Mutating a minibinder against a Bacillaceae N-hydroxyarylamine O-acetyltransferase

The binder covers a broad surface of this Bacillaceae N-hydroxyarylamine O-acetyltransferase: the edge of a beta sheet, the adjoining sheet face and several neighboring loops. It is a 73-residue miniprotein that lays its N-terminal strand along the edge, its first helix on the face and its third helix against the loops.

Target sequence: MNIEKYLKRINIKQMQVNFHSLQSLQRNHMHQIPFENLDILKKRWIELDLEKMYAKIIENKRGGLCFELNPLFNWLLTQIGFTTVMVTGTVAIDEKNWGKENTHLTNLVEFEGKTYLTDVGFGNSSQTPIPLSGEIVDDGFHRYRIAHRSNDMYDLQQAVGNDTWKTQIRFSTAPRTLAEYEPLSSFVQTHPNSPFTNHTIVTIATNHGRITLTDDSLVITQHHHKNVFDVNDDEWNHLYNSYF

Starting binder: MRQLESIDTKGALSSPQTDAILAELAKKYPTVKEMIAALEAEIASYPDTEENRVYRGYLEAVLNKLKKHEASQ

A model of the two together, with the target as the first chain:
């Protein structure tokens, strides 16, 4: 595994250990590397092995799921000299509905006495580090904050109006390993009612929005304006190669 | 590539999964009322069990968005 190849994959030449570099690493990673479930749909089992994730994502220029993107990013940050741990959380589908518990794998970065959620693998996450101390950040698309719940539990929240905040992810700050996560990856990859086993999702962040390609649609969001296009089989590969 | 009608999602979280479900419904059904009816039928086809909870949750989230959109018309 090679740091310089990874930095090149995300259009970064050289980085120092500072906060601006952390912001650039996250933003560039999310603009260059999509979230995708294509291997799951092809019944290609995803092993929790960093060298295999590196070969797929960096060498073969693919995307991946949270448990590929975030562990690989954790490795990069550690190699550069950042202090980081992996943690798990539960995705909020909406106010009443939750995803499978602890199936989201993400990163916390410690820097100059502060802790930041630094997530490149949610598919709809902030493009900038978000402090656990609760300050509001704007990533050029949405405003985010982190609210403390109790003990080691925190909520990542997105602003969805002037004064309305909705939880996206509830997470623990307890460090987790890939080995501890492995049983949860089996659910994500194989369960017939997993959000990733039946429908194509390829999605990438842009400066002020997101582009999502499914089996038969392209959704382009820019400045909170959403354009939805019907995509036929003849167009799909061209659109995939053009946007991802 | 044919542009489909966009559903206003102000006041609700957006995700690639719910966007994909909305896009698929908009392709199949010409009106929001028909999308709601189809989605209610699909939700009812899944038993309310832990095994189905996550998938039903995504369908219910889309249903709530559609109902809010209809109410704002």
């Amino acid at each position: 595994m090679n740091i310089e190849k990874y930095l090149k994959r995300i259009n970064i030449k050289q980085m120092q250990v500072n906060f601006h570099s952390l912001q650039s690493l996250q933003r560039n990673h999310m603009h260059q590397i999509p979230f995708e479930n294509l291997d799951i749909l092809k019944k290609r089992w995803i092993e929790l092995d960093l060298e295999k994730m590196y070969a797929k994502i960096i060498e073969n220029k693919r995307g991946g799921l949270c448990f590929e993107l975030n562990p690989l990013f954790n490795w990069l940050l550690t190699q550069i000299g950042f202090t980081t741990v992996m943690v798990t959380g539960t995705v909020a589908i909406d106010e009443k509905n939750w995803g499978k518990e602890n199936t989201h794998l993400t990163n916390l970065v410690e820097f100059e006495g502060k802790t930041y959620l630094t997530d490149v693998g949610f598919g709809n996450s902030s493009q900038t580090p978000i402090p656990l101390s609760g300050e509001i950040v704007d990533d050029g698309f949405h405003r985010y904050r982190i609210a403390h719940r109790s003990n080691d539990m925190y909520d990542l929240q997105q602003a969805v109006g002037n004064d309305t905040w909705k939880t996206q992810i509830r997470f623990s700050t307890a460090p987790r390993t890939l080995a501890e996560y492995e049983p949860l990856s089996s659910f994500v990859q194989t369960h017939p009612n997993s959000p990733f086993t039946n429908h194509t999702i390829v999605t990438i962040a842009t400066n002020h929005g997101r582009i999502t390609l499914t089996d038969d649609s392209l959704v382009i969001t820019q400045h909170h304006h959403k354009n939805v296009f019907d995509v036929n089989d003849d167009e799909w590969n061209h659109l995939y190669n053009s946007y991802f | 590539m044919r542009q489909l009608e966009s559903i206003d999602t102000k006041g609700a979280l957006s995700s690639p999964q719910t966007d994909a479900i909305l896009a698929e419904l908009a392709k199949k059904y010409p009106t929001v009322k028909e999308m709601i009816a189809a989605l209610e039928a699909e939700i009812a086809s899944y038993p309310d069990t832990e095994e189905n909870r996550v998938y039903r949750g995504y369908l219910e989230a889309v249903l709530n968005k559609l109902k809010k959109h209809e109410a704002s018309q």

All structures and changes in binding described here are predictions, and none has been measured. Each design is made from the incumbent, the best design so far, and compared with it. Mutations are always in the binder, and residues numbered above 73 belong to the target.

The first design changes E to Q at position 5, Q to E at position 17 and Y to H at position 29. It ranks better and becomes the incumbent. Q5 and I7 gain backbone hydrogen bonds to the target's V228 and K226, extending the strand pairing. Residue 17 moves from I201 to P195 and F196, while residue 29 stays off the interface. No single mutation can take the credit.

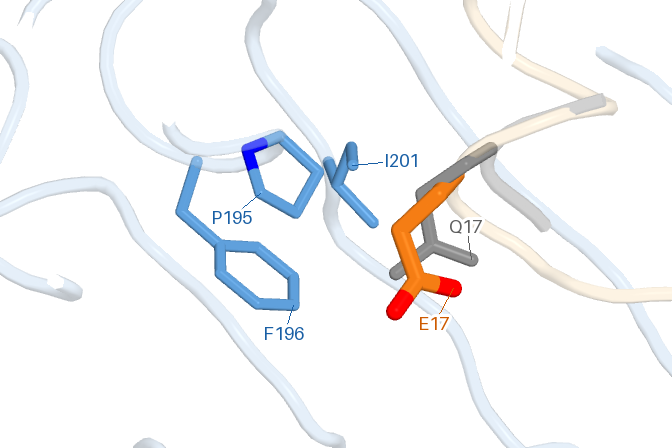
Q to E at position 17 beside target P195, F196 and I201, with the old side chain gray, the new one orange and target residues blue. These views use one predicted model apiece and draw its polar contacts as dashes; the discussion ignores those that don't recur across predictions.

Changing Q to L at position 3, T to V at position 9 and A to D at position 12 is predicted to be neutral, so the incumbent stays. L3 gives up a hydrogen bond to N227, V9 keeps its backbone pairing with H224 but lacks the hydroxyl bond, and D12 gains a salt bridge to K166. Gains and losses may cancel.

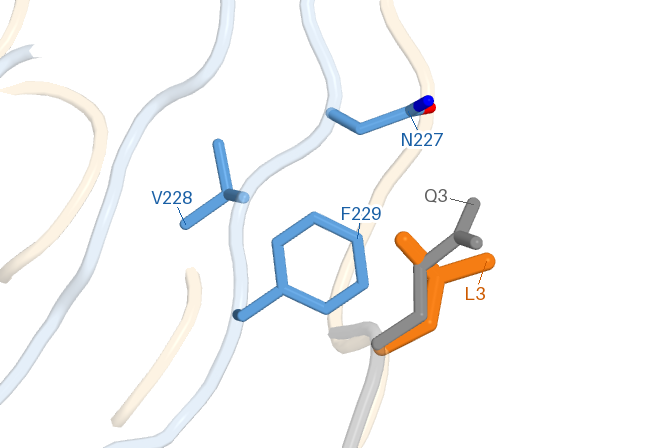
Q to L at position 3, with target N227, V228 and F229.

With P to E at position 16, R to I at position 53 and V to W at position 54, computed binding goes down sharply. The binder cannot be placed reliably. In the incumbent, P16 rests on G123 and T203, R53 hydrogen bonds to the W98 backbone, and V54 sits against G99, K100 and F187, where tryptophan may be too large.

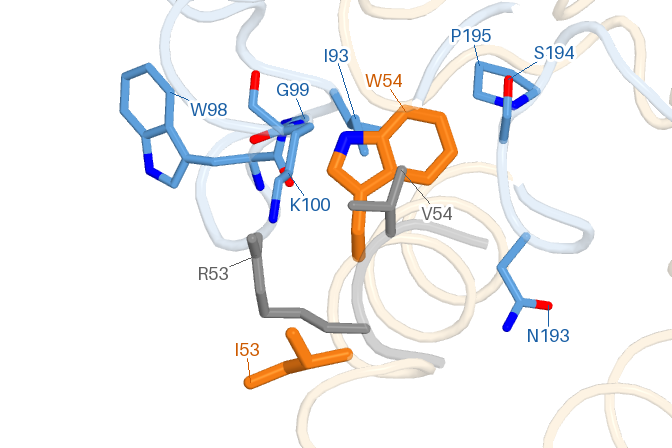
V to W at position 54 and R to I at position 53, overlaid on the incumbent's pose near target W98, G99 and K100.

Next come G to T at position 11, E to S at position 24 and G to N at position 57, and the design ranks far worse. T11 keeps the backbone bond to K166, and S24 loses only a marginal contact. N57 bonds to the W98 backbone while R53 lets go of it, so a side chain at 57 may displace a useful interaction.

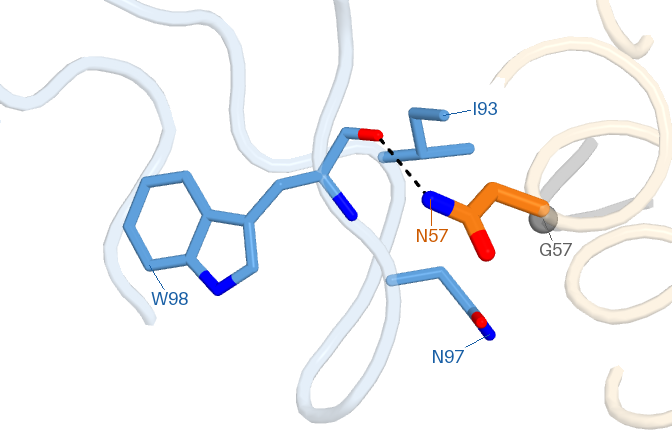
G to N at position 57, with target I93, N97 and W98.

Mutating S to F at position 14, P to F at position 16 and D to F at position 19 is predicted to be strongly deleterious. F16 reaches the target's F35 and F122, but the polar bonds from S14 and D19 to N124, T212 and K226 disappear. The binder shifts and its M1 leaves a hydrophobic patch. Added nonpolar contact apparently cannot replace that network.

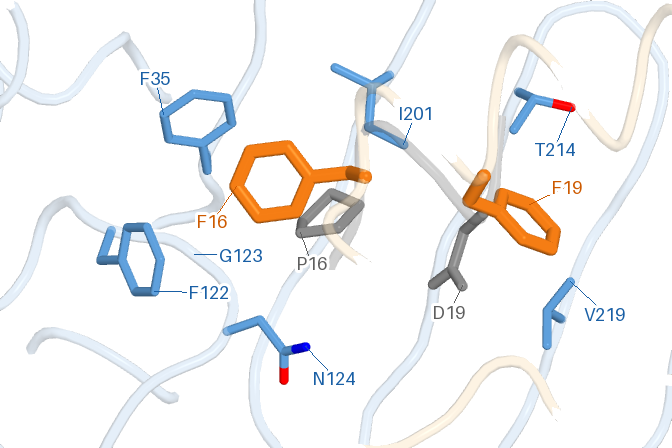
P to F at position 16 and D to F at position 19, with target F35, F122, I201 and V219.

The design with R to H at position 2, I to Q at position 7 and R to Y at position 53 ranks much worse. No dependable binding mode emerges. The old contacts suggest possible costs: mostly neutral histidine is a poor substitute in R2's salt bridge to D230, and tyrosine may miss R53's bond to W98.

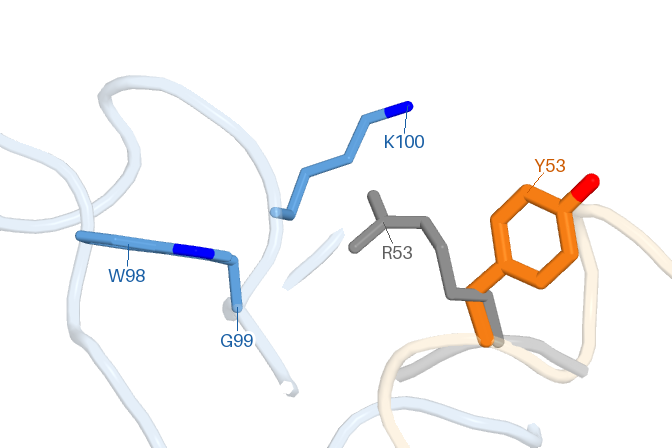
R to Y at position 53, overlaid on the incumbent's pose beside target W98, G99 and K100.

After Q to R at position 3, T to N at position 49 and Y to W at position 55, predicted affinity increases, and all three are carried forward. R3 keeps the hydrogen bond to N227 and also lies against it. W55 trades a hydrogen bond to H199 for broader ring contact spanning N193, P195 and H199. N49 has no lasting target contact.

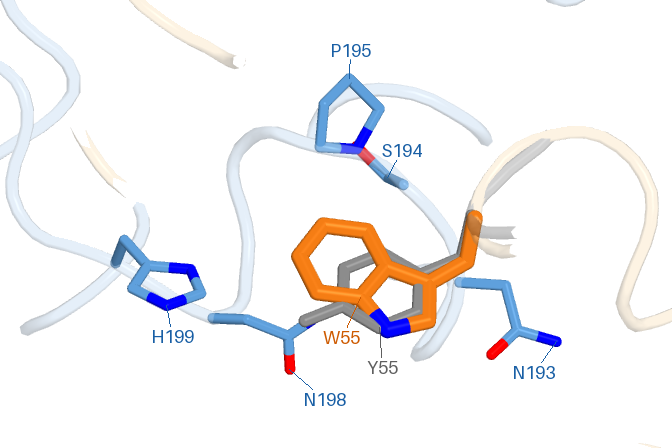
Y to W at position 55, with target N193, P195 and H199.

Combining I to K at position 7, P to V at position 16 and R to V at position 53 is predicted to be very harmful. The binder's placement becomes uncertain. Valine cannot reproduce R53's bond to W98 or its salt bridge to E101, and may fit less well than proline against G123, T203 and R210.

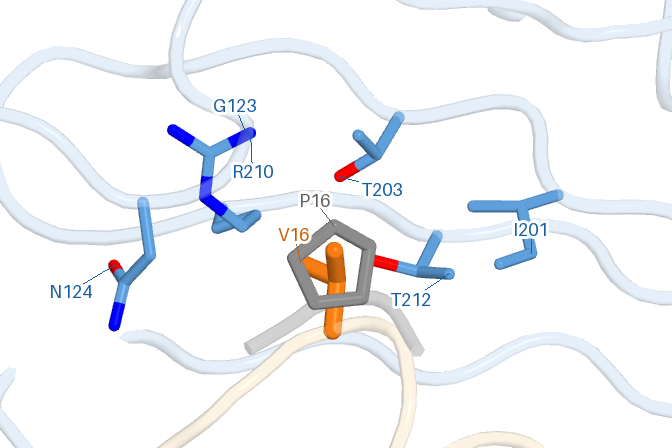
P to V at position 16, with target G123, T203 and R210.

With D to Y at position 8, P to A at position 16 and Y to M at position 58, predicted affinity decreases steeply. Again there is no trustworthy complex to inspect. D8 only grazes the target in the incumbent, so the likelier losses are the proline and Y58's ring against I93 and P195.

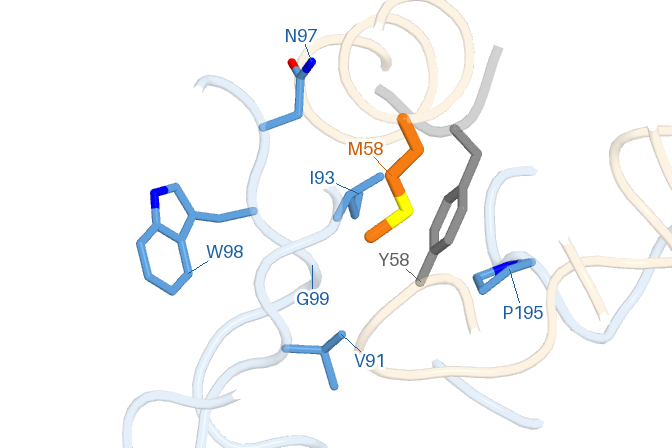
Y to M at position 58, overlaid on the incumbent's pose near target V91, I93 and P195.

Changing Q to Y at position 5, I to E at position 7 and V to S at position 54 sends computed binding far down. Both strand positions keep their backbone pairing, and E7 even adds a salt bridge to K226. However, S54 no longer reaches F187, and the bonds from S6 to N227 and G11 to K166 vanish. Replacing two hydrophobic side chains with polar ones may be the cost.

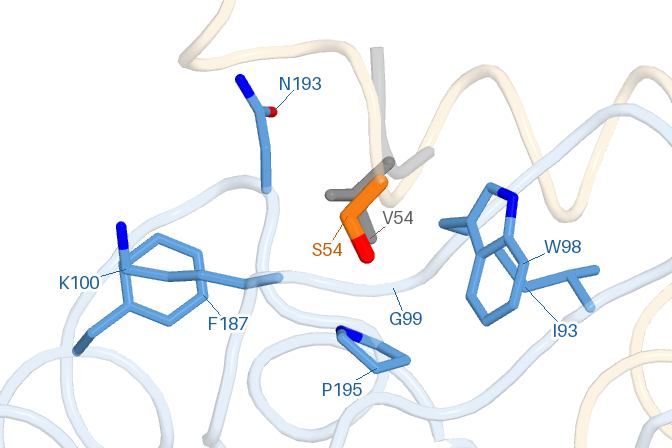
V to S at position 54, with target G99 and F187.

The combination of R to K at position 3, S to F at position 14 and E to S at position 24 ranks worse. Lysine preserves arginine's contacts with N227 and F229. Suspicion therefore falls on the lost side-chain hydrogen bonds, from S14 to K226 and from E24 to H199.

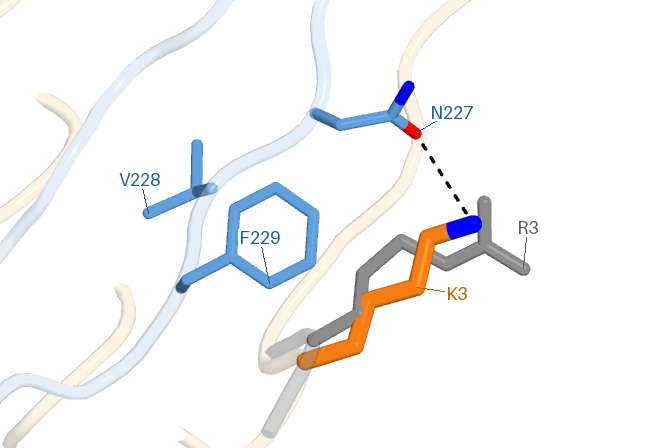
R to K at position 3, with target N227, V228 and F229.

Mutating R to Q at position 3, W to Y at position 55 and K to I at position 65 is predicted to be beneficial, giving a new incumbent. The first two restore starting residues with somewhat less contact, so R3 and W55 are evidently dispensable. I65 has no steady target partner, although G11 and L13 now engage V160. An indirect effect through the binder's fold is possible, but the contacts do not establish it.

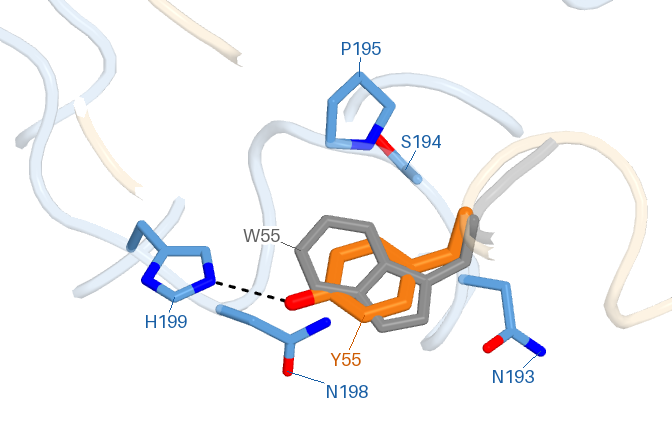
W to Y at position 55, with target N193, P195 and H199.

For M to K at position 1, R to H at position 2 and R to M at position 53, computed binding goes down. K1 loses V231 and the backbone bond to E235. H2 still pairs with the D230 backbone but forms no salt bridge, and M53 releases both W98 and E101. Both arginines seem suited to their acidic neighbors.

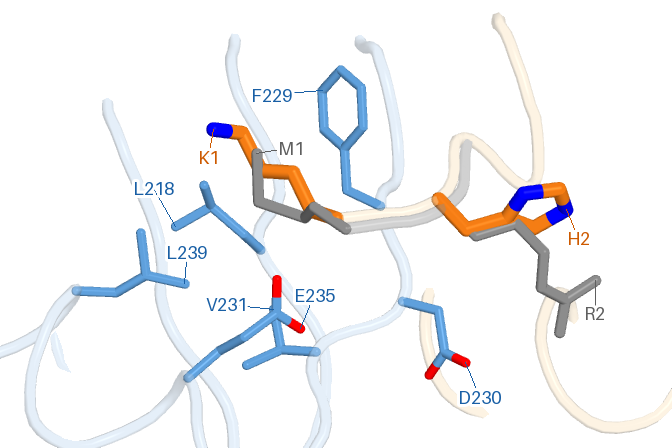
M to K at position 1 and R to H at position 2, with target L218, F229, D230 and V231.

A design carrying A to Q at position 23, K to Y at position 27 and Y to S at position 55 ranks far worse. Q23 and S55 make new hydrogen bonds, but Y27 forfeits the salt bridges to D216 and D230, and S55 loses H199. Glutamine may also crowd the sheet face, since neighboring L22 comes off V228.

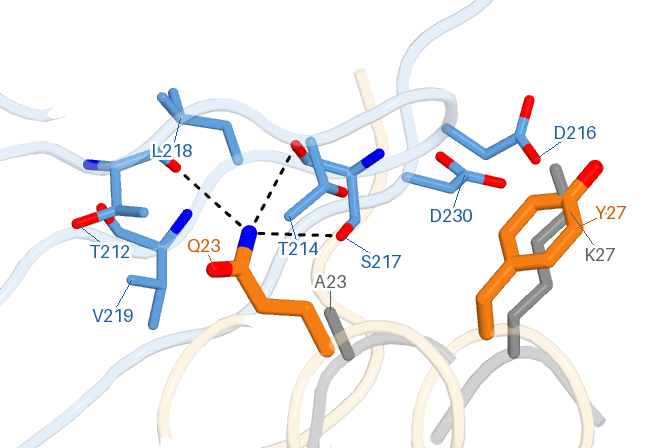
A to Q at position 23 and K to Y at position 27, with target T212, D216, S217 and D230.

Reverting Q to E at position 5, E to Q at position 17 and N to T at position 49 is predicted to be harmless, and the incumbent stays. E5 retains the backbone bond to V228, and Q17 covers the same patch as E17. This design differs from the start only by H29 and I65, which suggests that this pair supplies much of the predicted gain without direct target contact.

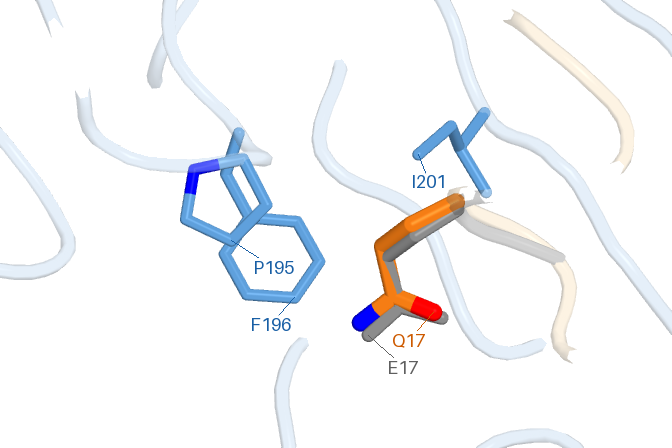
E to Q at position 17, with target P195, F196 and I201.

With K to L at position 10, K to Q at position 27 and Y to W at position 58, predicted affinity is essentially unchanged, and none is kept. L10 still touches H224. Q27 replaces the salt bridges with hydrogen bonds to D216, S217 and D230, and W58 adds V91 to the contacts with I93 and P195. A charge at 27 thus seems optional.

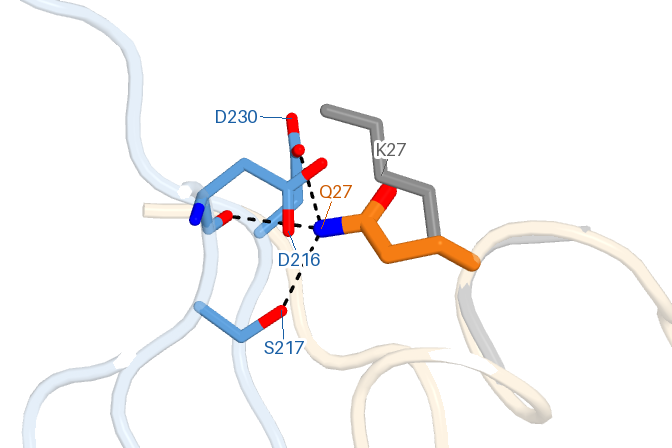
K to Q at position 27, with target D216, S217 and D230.

Introducing A to L at position 26, K to H at position 27 and G to S at position 57 is predicted to be deleterious. L26 settles on V228, but Q5 and L22 lose their packing there. H27 hydrogen bonds to D216 and S217 but not D230. S57 adds contact with I93 and N97, perhaps where the helix is better left bare.

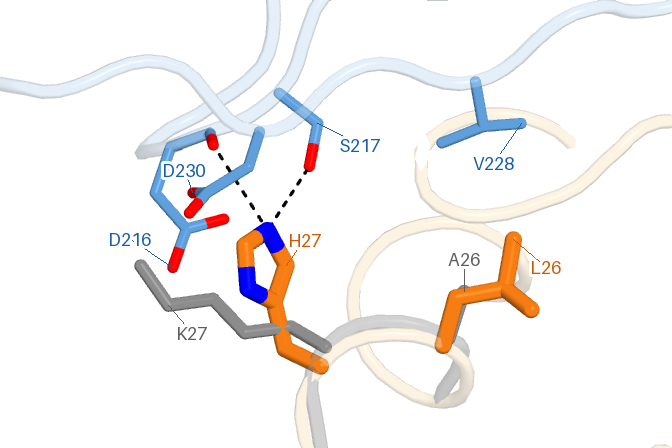
K to H at position 27 and A to L at position 26, with target D216, S217, V228 and D230.

Changing L to P at position 4, L to E at position 13 and D to I at position 19 greatly decreases predicted affinity. Proline has no amide hydrogen, and backbone pairing fails at both V228 and D230. E13 leaves leucine's site around V160 and K166 for a salt bridge with R210, while I19 loses the polar bonds to T212 and K226.

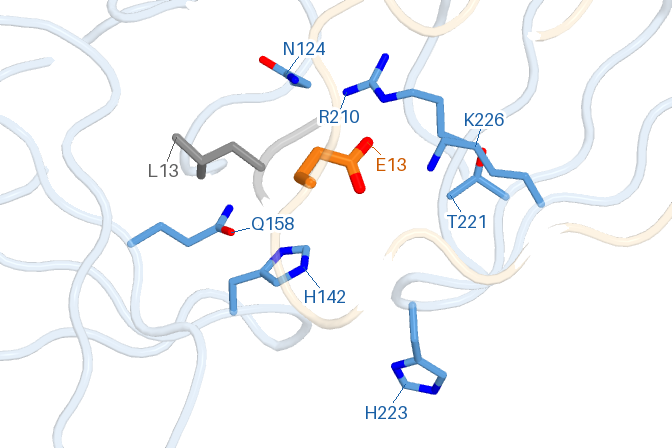
L to E at position 13, with the old binder overlaid on the new pose near target N124, H142, Q158 and R210.

The best design overall is the twelfth, which ranks far better than the start and has a confidently predicted interface. It carries E to Q at position 5, Q to E at position 17, Y to H at position 29, T to N at position 49 and K to I at position 65.

Final binder: MRQLQSIDTKGALSSPETDAILAELAKKHPTVKEMIAALEAEIASYPDNEENRVYRGYLEAVLNILKKHEASQ

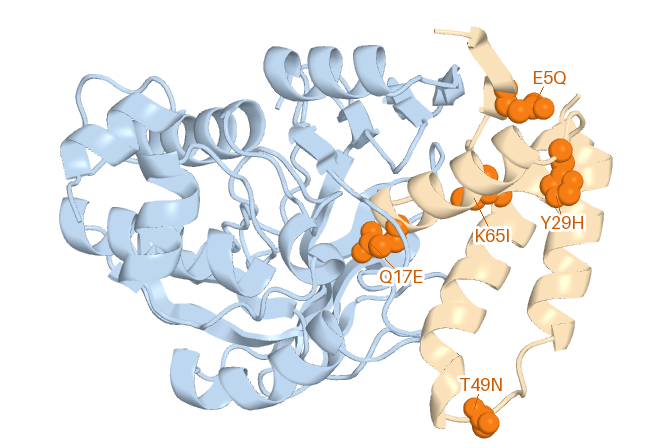
The final complex, with the target pale blue, the binder pale orange and side chains that differ from the start as orange spheres.

Because mutations come in groups, preferences at single positions are inferences. The predictions favor a binder strand paired with the target's edge from H224 to D230, with hydrophobic M1, L4 and I7 and a positive R2. They favor L13 against V160, proline at 16, and polar S14 and D19 holding K226. Position 27 accepts lysine or glutamine, each bonding to both D216 and D230. On the third helix they favor R53 reaching W98 and E101, a compact hydrophobic residue at 54, aromatic rings at 55 and 58, and glycine at 57. H29 and I65 appear worth keeping, while positions 3, 5, 10, 17 and 49 allow some variation. The predictions disfavor proline in the strand, hydrophobic replacements at 14 and 19, and extra bulk at 23 or 57, even when it brings new contacts.